# Tuning a nanobody against YdeO

A tyrosine on one of the helices of YdeO, an HTH-type transcriptional regulator from Enterobacteriaceae, touches both the framework and the CDR3 loop of the nanobody studied here.

Target sequence: MLSVSGKVRNIVNMKLAHPWKLKDICDCLYISESLLKKKLKQEQTTFSQILLDARMQHAKNLIRVEGSVNKIAEQCGYASTSYFIYAFRKHFGNSPKRVSKEYRCQSHMGMNTGNTMNALAILLFANE

Starting nanobody: QVQLQESGGGLVQPGGSLRLSCAASGFTSNNPDMSWVRQAPGEGREWVSDIILSTGRTFYADSVKGRFTIARDNVKNTLYLLMDSLKSDDTAVYYCARPKEDDPVPTDEADLHWGQGTQVTVSS

Co-folded model of the target and the binder:
């Protein structure tokens, strides 16, 4: 049984680059904007946070296939690559380029369980 | 009518302090992210600090961590930037920004409401 936030996440994940508005979600769920906001607040989140989280998780996954940061930004619905880099760094604490470098460094070293230099990559990718 | 108005800029010596204010009016949304952004002449914009109103989470650019503090007064609907240990590199026009009401996740700087800015000059 999906929470309201889970239903919203499923909807936005169908097309992450789509310029989702709160009204679009309300139309999909057949509820008012005020009721959706209330239910999401009860789950300690917002539509904006759900959409941001979904796009940032997608960006993290795309880094694994070595797409350009410009292409990753587009696939996550960002019209500005510089704004995407800012949003990613705000969300994860590190730039897309830095996270990509840590991932490739970790993968190149194989099963190396090294210390602090790999801690960020392990933290960012541990739940996969 | 939607309006963001910055104030509190001025001329200050290195090592000095300033408090910037951004008064917001005409908005009906009550939980936007709000940001301080600066731009020196001839340079690109630098995102200085954010506050996520719904969670209270804050973000700071590496260039200002430990020196700047973002805060919001929800009663006055006013965003602050407390700037300590100012350096010449901090000289810029400082803007506050927030998302437009019908764009909950901005994807470009053009998707934001911007104030007119306040000048901060750090010079001996």
């Amino acid at each position: 049984m999906l929470s309201v936030s889970g239903k919203v996440r499923n909807i936005v994940n169908m097309k992450l680059a789509h310029p989702w508005k709160l009204k679009d979600i309300c139309d999909c769920l057949y509820i008012s904007e005020s009721l959706l906001k209330k239910k999401l607040k009860q789950e300690q989140t917002t539509f904006s946070q759900i959409l941001l989280d979904a796009r940032m998780q997608h960006a993290k996954n795309l880094i694994r296939v070595e797409g350009s940061v410009n292409k990753i930004a587009e696939q996550c619905g960002y019209a500005s690559t510089s704004y995407f880099i800012y949003a990613f760094r705000k969300h994860f604490g590190n730039s897309p380029k830095r996270v990509s470098k840590e991932y490739r460094c970790q993968s190149h070293m194989g099963m190396n369980t090294g210390n602090t230099m790999n801690a960020l990559a392990i933290l960012l990718f541990a739940n996969e | 009518q939607v309006q963001l108005q910055e104030s509190g800029g001025g001329l200050v010596q290195p090592g000095g302090s300033l408090r910037l204010s951004c008064a917001a009016s005409g908005f009906t949304s009550n939980n936007p992210d709000m940001s301080w952004v600066r731009q020196a002449p001839g340079e690109g914009r630098e995102w200085v600090s954010d506050i996520i109103l719904s969670t209270g989470r804050t973000f700071y650019a590496d260039s200002v961590k430990g020196r700047f503090t973002i805060a919001r007064d929800n009663v006055k609907n006013t965003l602050y930037l407390l700037m300590d240990s100012l350096k010449s590199d901090d000289t810029a026009v400082y803007y506050c920004a927030r998302p437009k009401e019908d764009d909950p996740v901005p994807t470009d700087e053009a998707d934001l409401h911007w104030g007119q800015g306040t000048q901060v000059t750090v010079s001996s």

Numbering runs sequentially along each chain and follows no antibody scheme. That tyrosine is the target's Y83, and the binder's W47, P106 and E109 rest against it. Elsewhere, the binder's D33, D50 and F59 engage a patch formed by the target's Y86, R89 and K90.

All structures and outcomes here come from computation, not from measurement. Each trial makes one mutation in the baseline, the best design so far.

## 1. T107R

What happens when arginine replaces the threonine at binder position 107, in CDR3?

The calculation sees little difference, and the baseline stays. Threonine lies against the target's G77 and Y78 and forms backbone-to-backbone hydrogen bonds with A79 and S80. Arginine keeps the G77 contact and the A79 bond, gives up Y78 and S80, and reaches the target's P19. Gain and loss may roughly cancel.

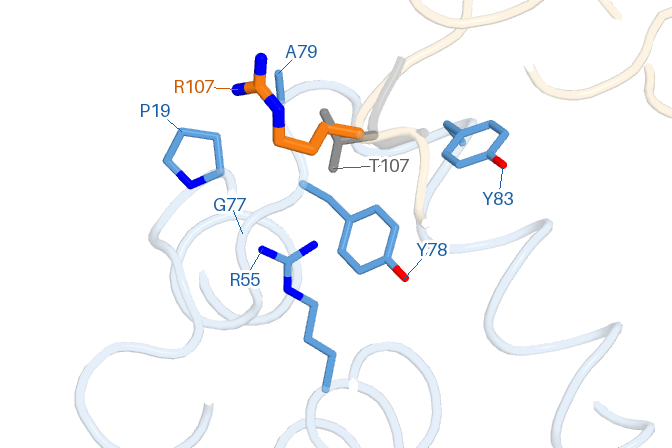
T107R, with the old side chain in gray, the new in orange, and target residues including P19, G77 and Y78 in blue. Throughout, dashed lines are the polar contacts of just the one model drawn; the discussion ignores those that don't recur across predictions.

## 2. D108A

How does the design fare with CDR3's D108 trimmed to alanine?

It is predicted to bind better, and D108A enters the baseline. Aspartate presses on the target's A79 and S80, whereas alanine only grazes them and Y83. Plausibly, a carboxylate held against this loop sheds water without gaining a charged partner, and alanine removes that cost.

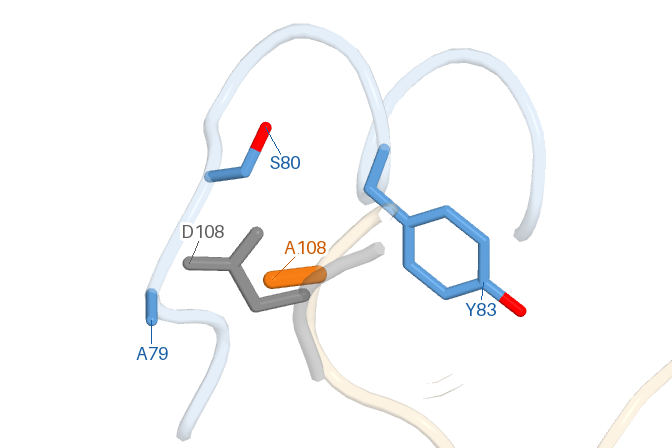
D108A beside the target's A79, S80 and Y83.

## 3. P104E

What comes of exchanging CDR3's P104 for glutamate?

The mutation is favored by the calculation and carried forward. Proline sits against the target's F47 and S48, with a backbone hydrogen bond to S48, while glutamate merely brushes S48. These thinner contacts do not explain the gain, though removing proline's ring may let the loop relax.

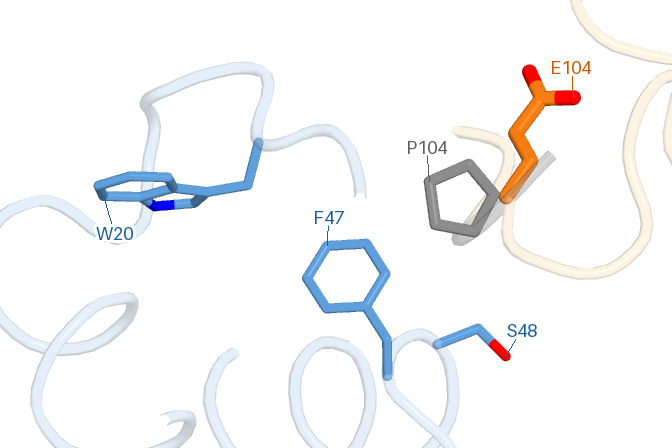
P104E with the target's W20, F47 and S48.

## 4. T107G

What if the binder's T107 becomes glycine?

The variant is far less likely to bind, by the model, and is dropped. It cannot be placed reliably, so the fate of threonine's contacts with the target's G77 to S80 loop is unknown. Glycine can still make backbone hydrogen bonds, but its flexibility may make their geometry harder to hold.

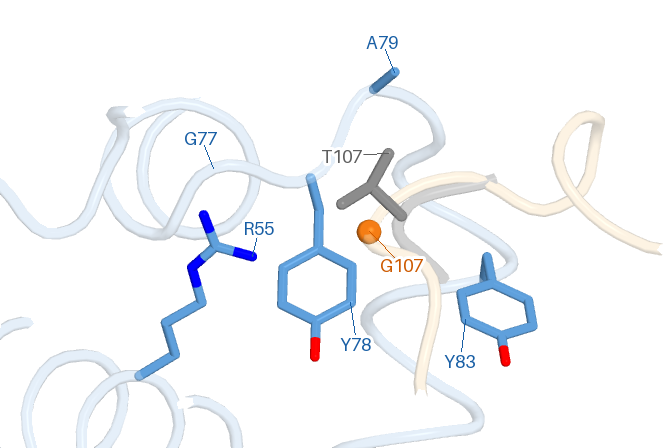
T107G laid onto the baseline pose, near the target's G77, Y78 and A79.

## 5. P106M

How does methionine do in place of CDR3's P106?

It underperforms badly in silico, so proline stays. Proline rests on the target's Y83, while the variant yields no trustworthy structure of the complex. The ring may both fit the tyrosine and shape the loop, which a long, flexible side chain would struggle to do.

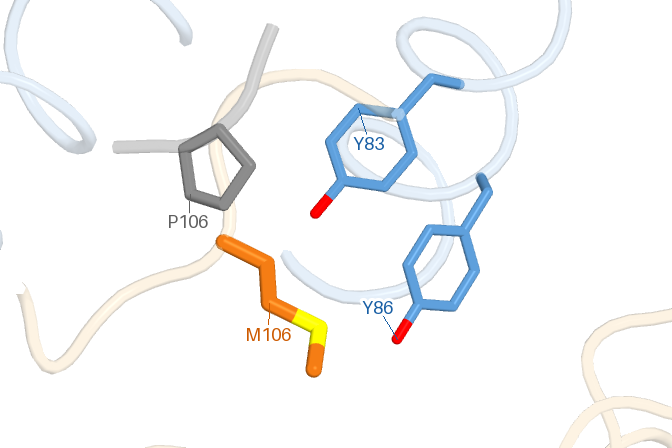
P106M laid onto the baseline pose, with the target's Y83 and Y86.

## 6. D103T

What follows from turning CDR3's D103 into threonine?

Predicted binding is about level, and the baseline is unchanged. Aspartate touches the target's L22 and forms a salt bridge with K37, whereas threonine has no lasting contact. The binder's E104, however, gains hydrogen bonds to the target's S48, which may offset the loss.

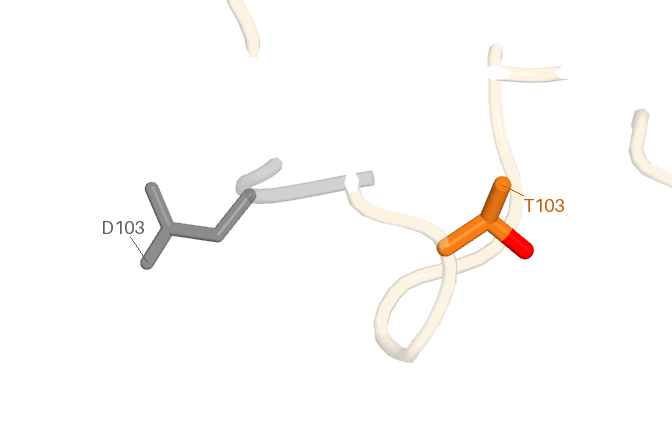
D103T, with the old binder laid onto the new pose and no target residue near enough to draw.

## 7. D102F

And if the neighboring D102 of CDR3 becomes phenylalanine?

The calculation strongly disfavors this mutation, and it is discarded. Aspartate only skims the target's S48, and phenylalanine finds no stable partner, so the contacts leave the drop unexplained. One possibility is that aspartate helps the loop keep its shape.

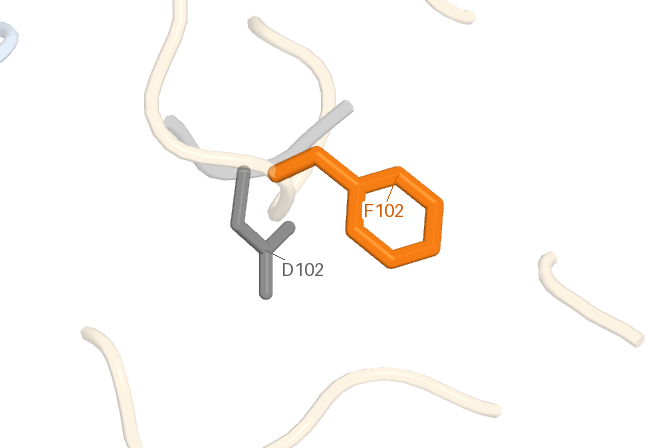
D102F, with no target residue close enough to be shown.

## 8. P106F

How does an aromatic ring, phenylalanine, fare at the binder's position 106?

The design is predicted to bind far worse, and P106 is retained. Aromatic side chains can stack on tyrosine, but here proline's contact with the target's Y83 gives way to a complex too uncertain to interpret. As with methionine, added bulk or lost backbone restraint could be responsible.

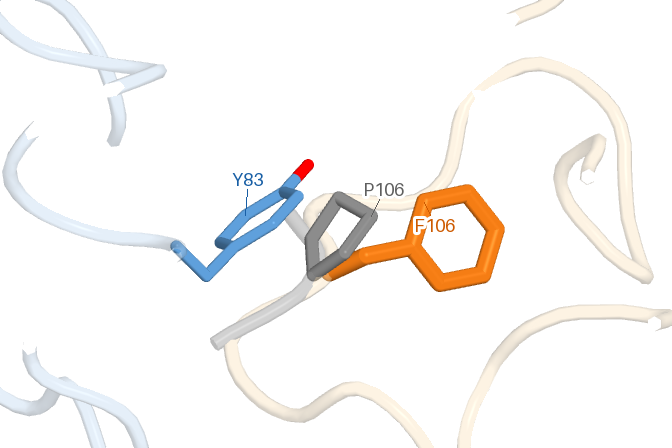
P106F next to the target's Y83.

## 9. T107Y

What is the effect of tyrosine in place of the binder's T107?

This variant underperforms by a wide margin in silico and is set aside. Threonine lies along the target's G77 to S80 loop, while the variant has no dependable placement. Since arginine is tolerated, size alone is an unlikely cause. A rigid ring may be harder to accommodate than a chain that bends.

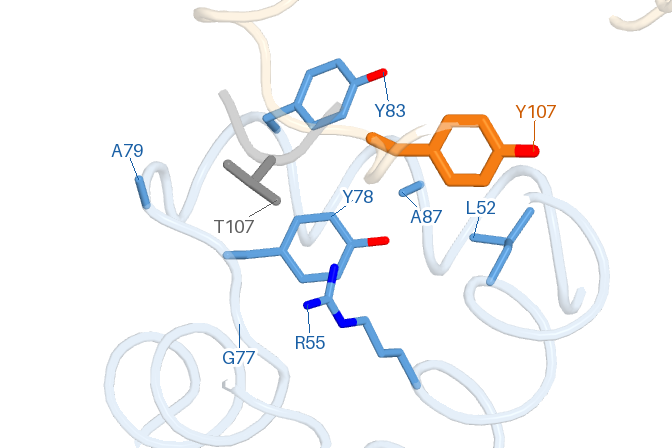
T107Y laid onto the baseline pose, among target residues including R55, Y78 and Y83.

## 10. A108G

What does changing the binder's A108 to glycine do?

By the model it is a draw, so alanine remains. Glycine still grazes the target's S80 and Y83 but no longer A79, and the binder's E109 stops leaning on Y83. The methyl group seems to matter little, suggesting that D108A helps mainly by removing aspartate.

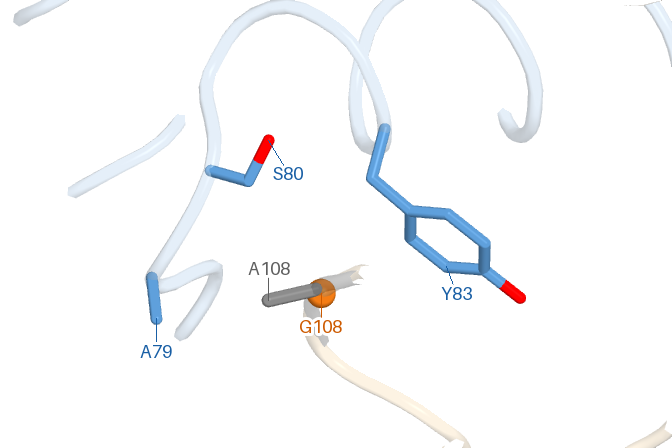
A108G with the target's A79, S80 and Y83.

## 11. L112V

How does the design respond when L112, late in CDR3, shortens to valine?

It performs about equally in silico, and leucine is kept. Valine settles against the target's Y83, which leucine hardly reaches. The binder's V37 and W47 gain contacts with the target's Y86 and K90, respectively, and its E109 hydrogen-bonds to the Y83 backbone. In exchange, W47 leaves Y83, and the binder's D50 loses its packing and hydrogen bond with Y86. The interface appears to rearrange without net benefit.

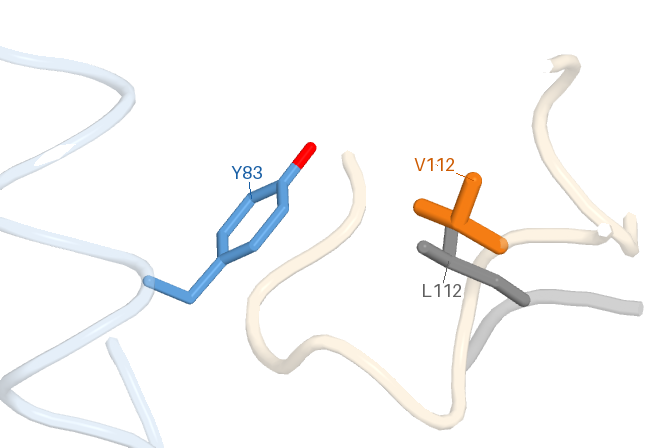
L112V beside the target's Y83.

## 12. T107F

What about phenylalanine at the binder's position 107?

It is heavily disfavored by the calculation, and threonine stays. The ring contacts the target's L51, L52 and Y78, but the backbone bonds to A79 and S80 disappear. The binder's V105 and P106 gain backbone hydrogen bonds to the target's S48 and Y83, respectively, while V105 loses the target's L51 and the binder's D50 stops packing against K90. The new contacts apparently cannot replace the original backbone pairing.

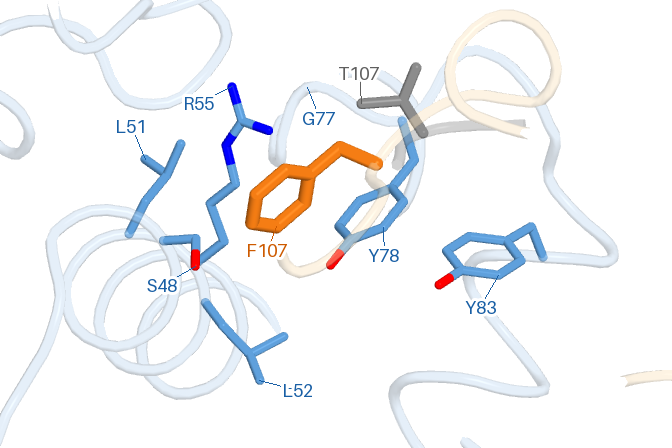
T107F among target residues including L51, L52 and Y78.

## 13. P106Y

Where does replacing the binder's P106 with tyrosine lead?

The model rates the design much less likely to bind, and the baseline stands. No reliable arrangement emerges to compare with proline's fit on the target's Y83. Tyrosine shares phenylalanine's bulk and lack of backbone restraint, and its hydroxyl seems to offer no remedy.

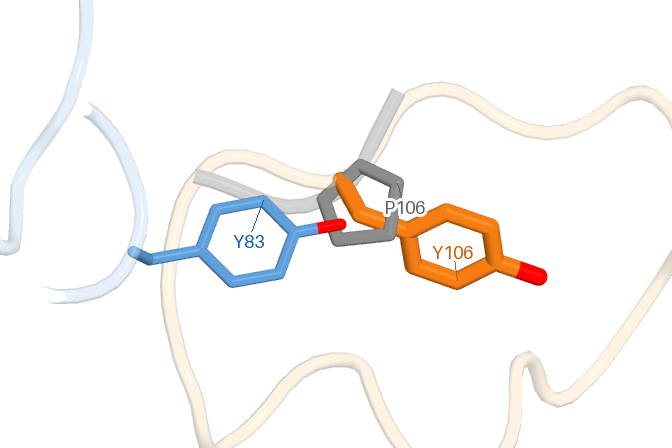
P106Y with the target's Y83.

## 14. V105M

What results when CDR3's V105 lengthens to methionine?

The variant outperforms the baseline in silico and replaces it. Methionine keeps valine's contacts with the target's S48, L51 and L52 and extends to R55 and Y78. The binder's E104 also gains a hydrogen bond to the backbone of the target's L22. A longer, pliable nonpolar chain probably fills this largely hydrophobic patch more fully.

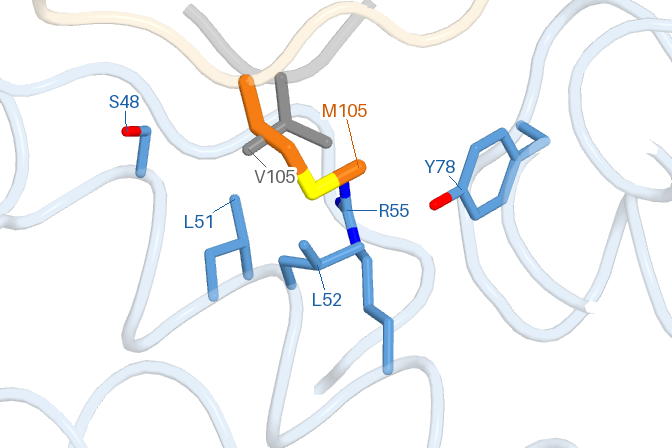
V105M with the target's S48, L51, L52, R55 and Y78.

## 15. P106M

With M105 now beside it, how does the binder's P106M mutation fare?

Again the design is predicted to bind far worse, and proline is kept. P106 still rests on the target's Y83 in the baseline, while the variant has no credible placement. The preference for proline appears to hold with either neighbor.

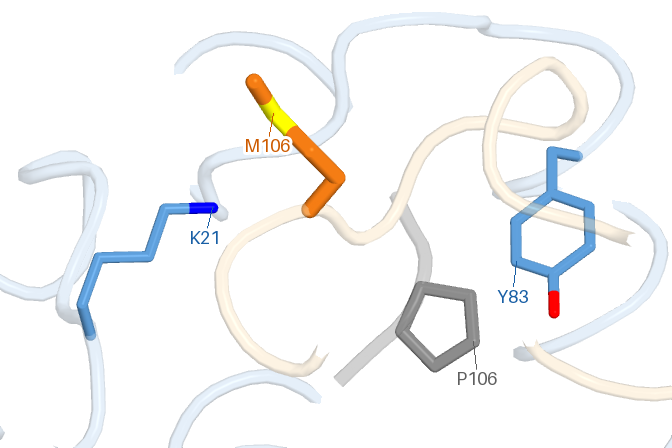
P106M laid onto the baseline pose, with the target's K21 and Y83.

## The resulting design

The best design carries P104E, V105M and D108A. It is predicted to bind far better than the start, and its interface is modelled with confidence.

Final sequence: QVQLQESGGGLVQPGGSLRLSCAASGFTSNNPDMSWVRQAPGEGREWVSDIILSTGRTFYADSVKGRFTIARDNVKNTLYLLMDSLKSDDTAVYYCARPKEDDEMPTAEADLHWGQGTQVTVSS

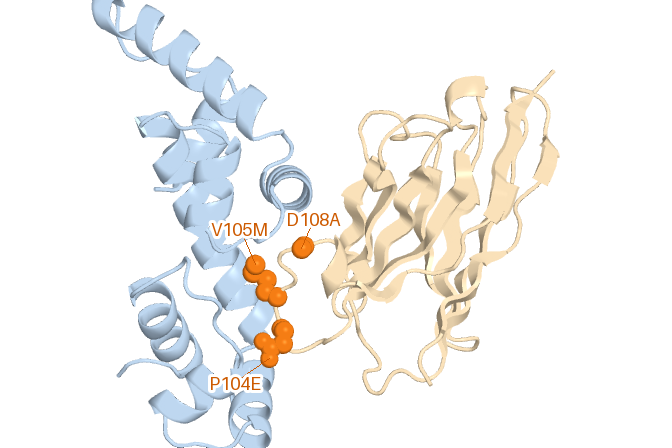
The whole final complex, with the target in pale blue, the binder in pale orange, and the side chains of P104E, V105M and D108A as orange spheres.

## What YdeO wants from a binder

The predictions favor a CDR3 built around binder positions 105 to 107. At 105 they prefer a long, flexible hydrophobic side chain that reaches the target's L51, L52, R55 and Y78. At 106 they prefer proline against the target's Y83, although only larger replacements are tested. At 107 they favor backbone pairing with the target's A79 and S80, which threonine provides and arginine partly preserves. On either side, they prefer glutamate to proline at 104 and a small, uncharged residue at 108.

Other binder positions support the modelled interface but are never varied. S35 and D50 hydrogen-bond to the target's Y86, while the aromatic W47 and F59 cover its Y83, Y86 and K90. The binder's acidic D50 and D62 pair with the target's K90 and R89, and its E109 hydrogen-bonds to the target's S80 and S82.

The calculation tolerates threonine at binder position 103 and valine at 112. It argues against glycine or aromatic rings at 107, bulky substitutes for proline at 106, and phenylalanine at 102.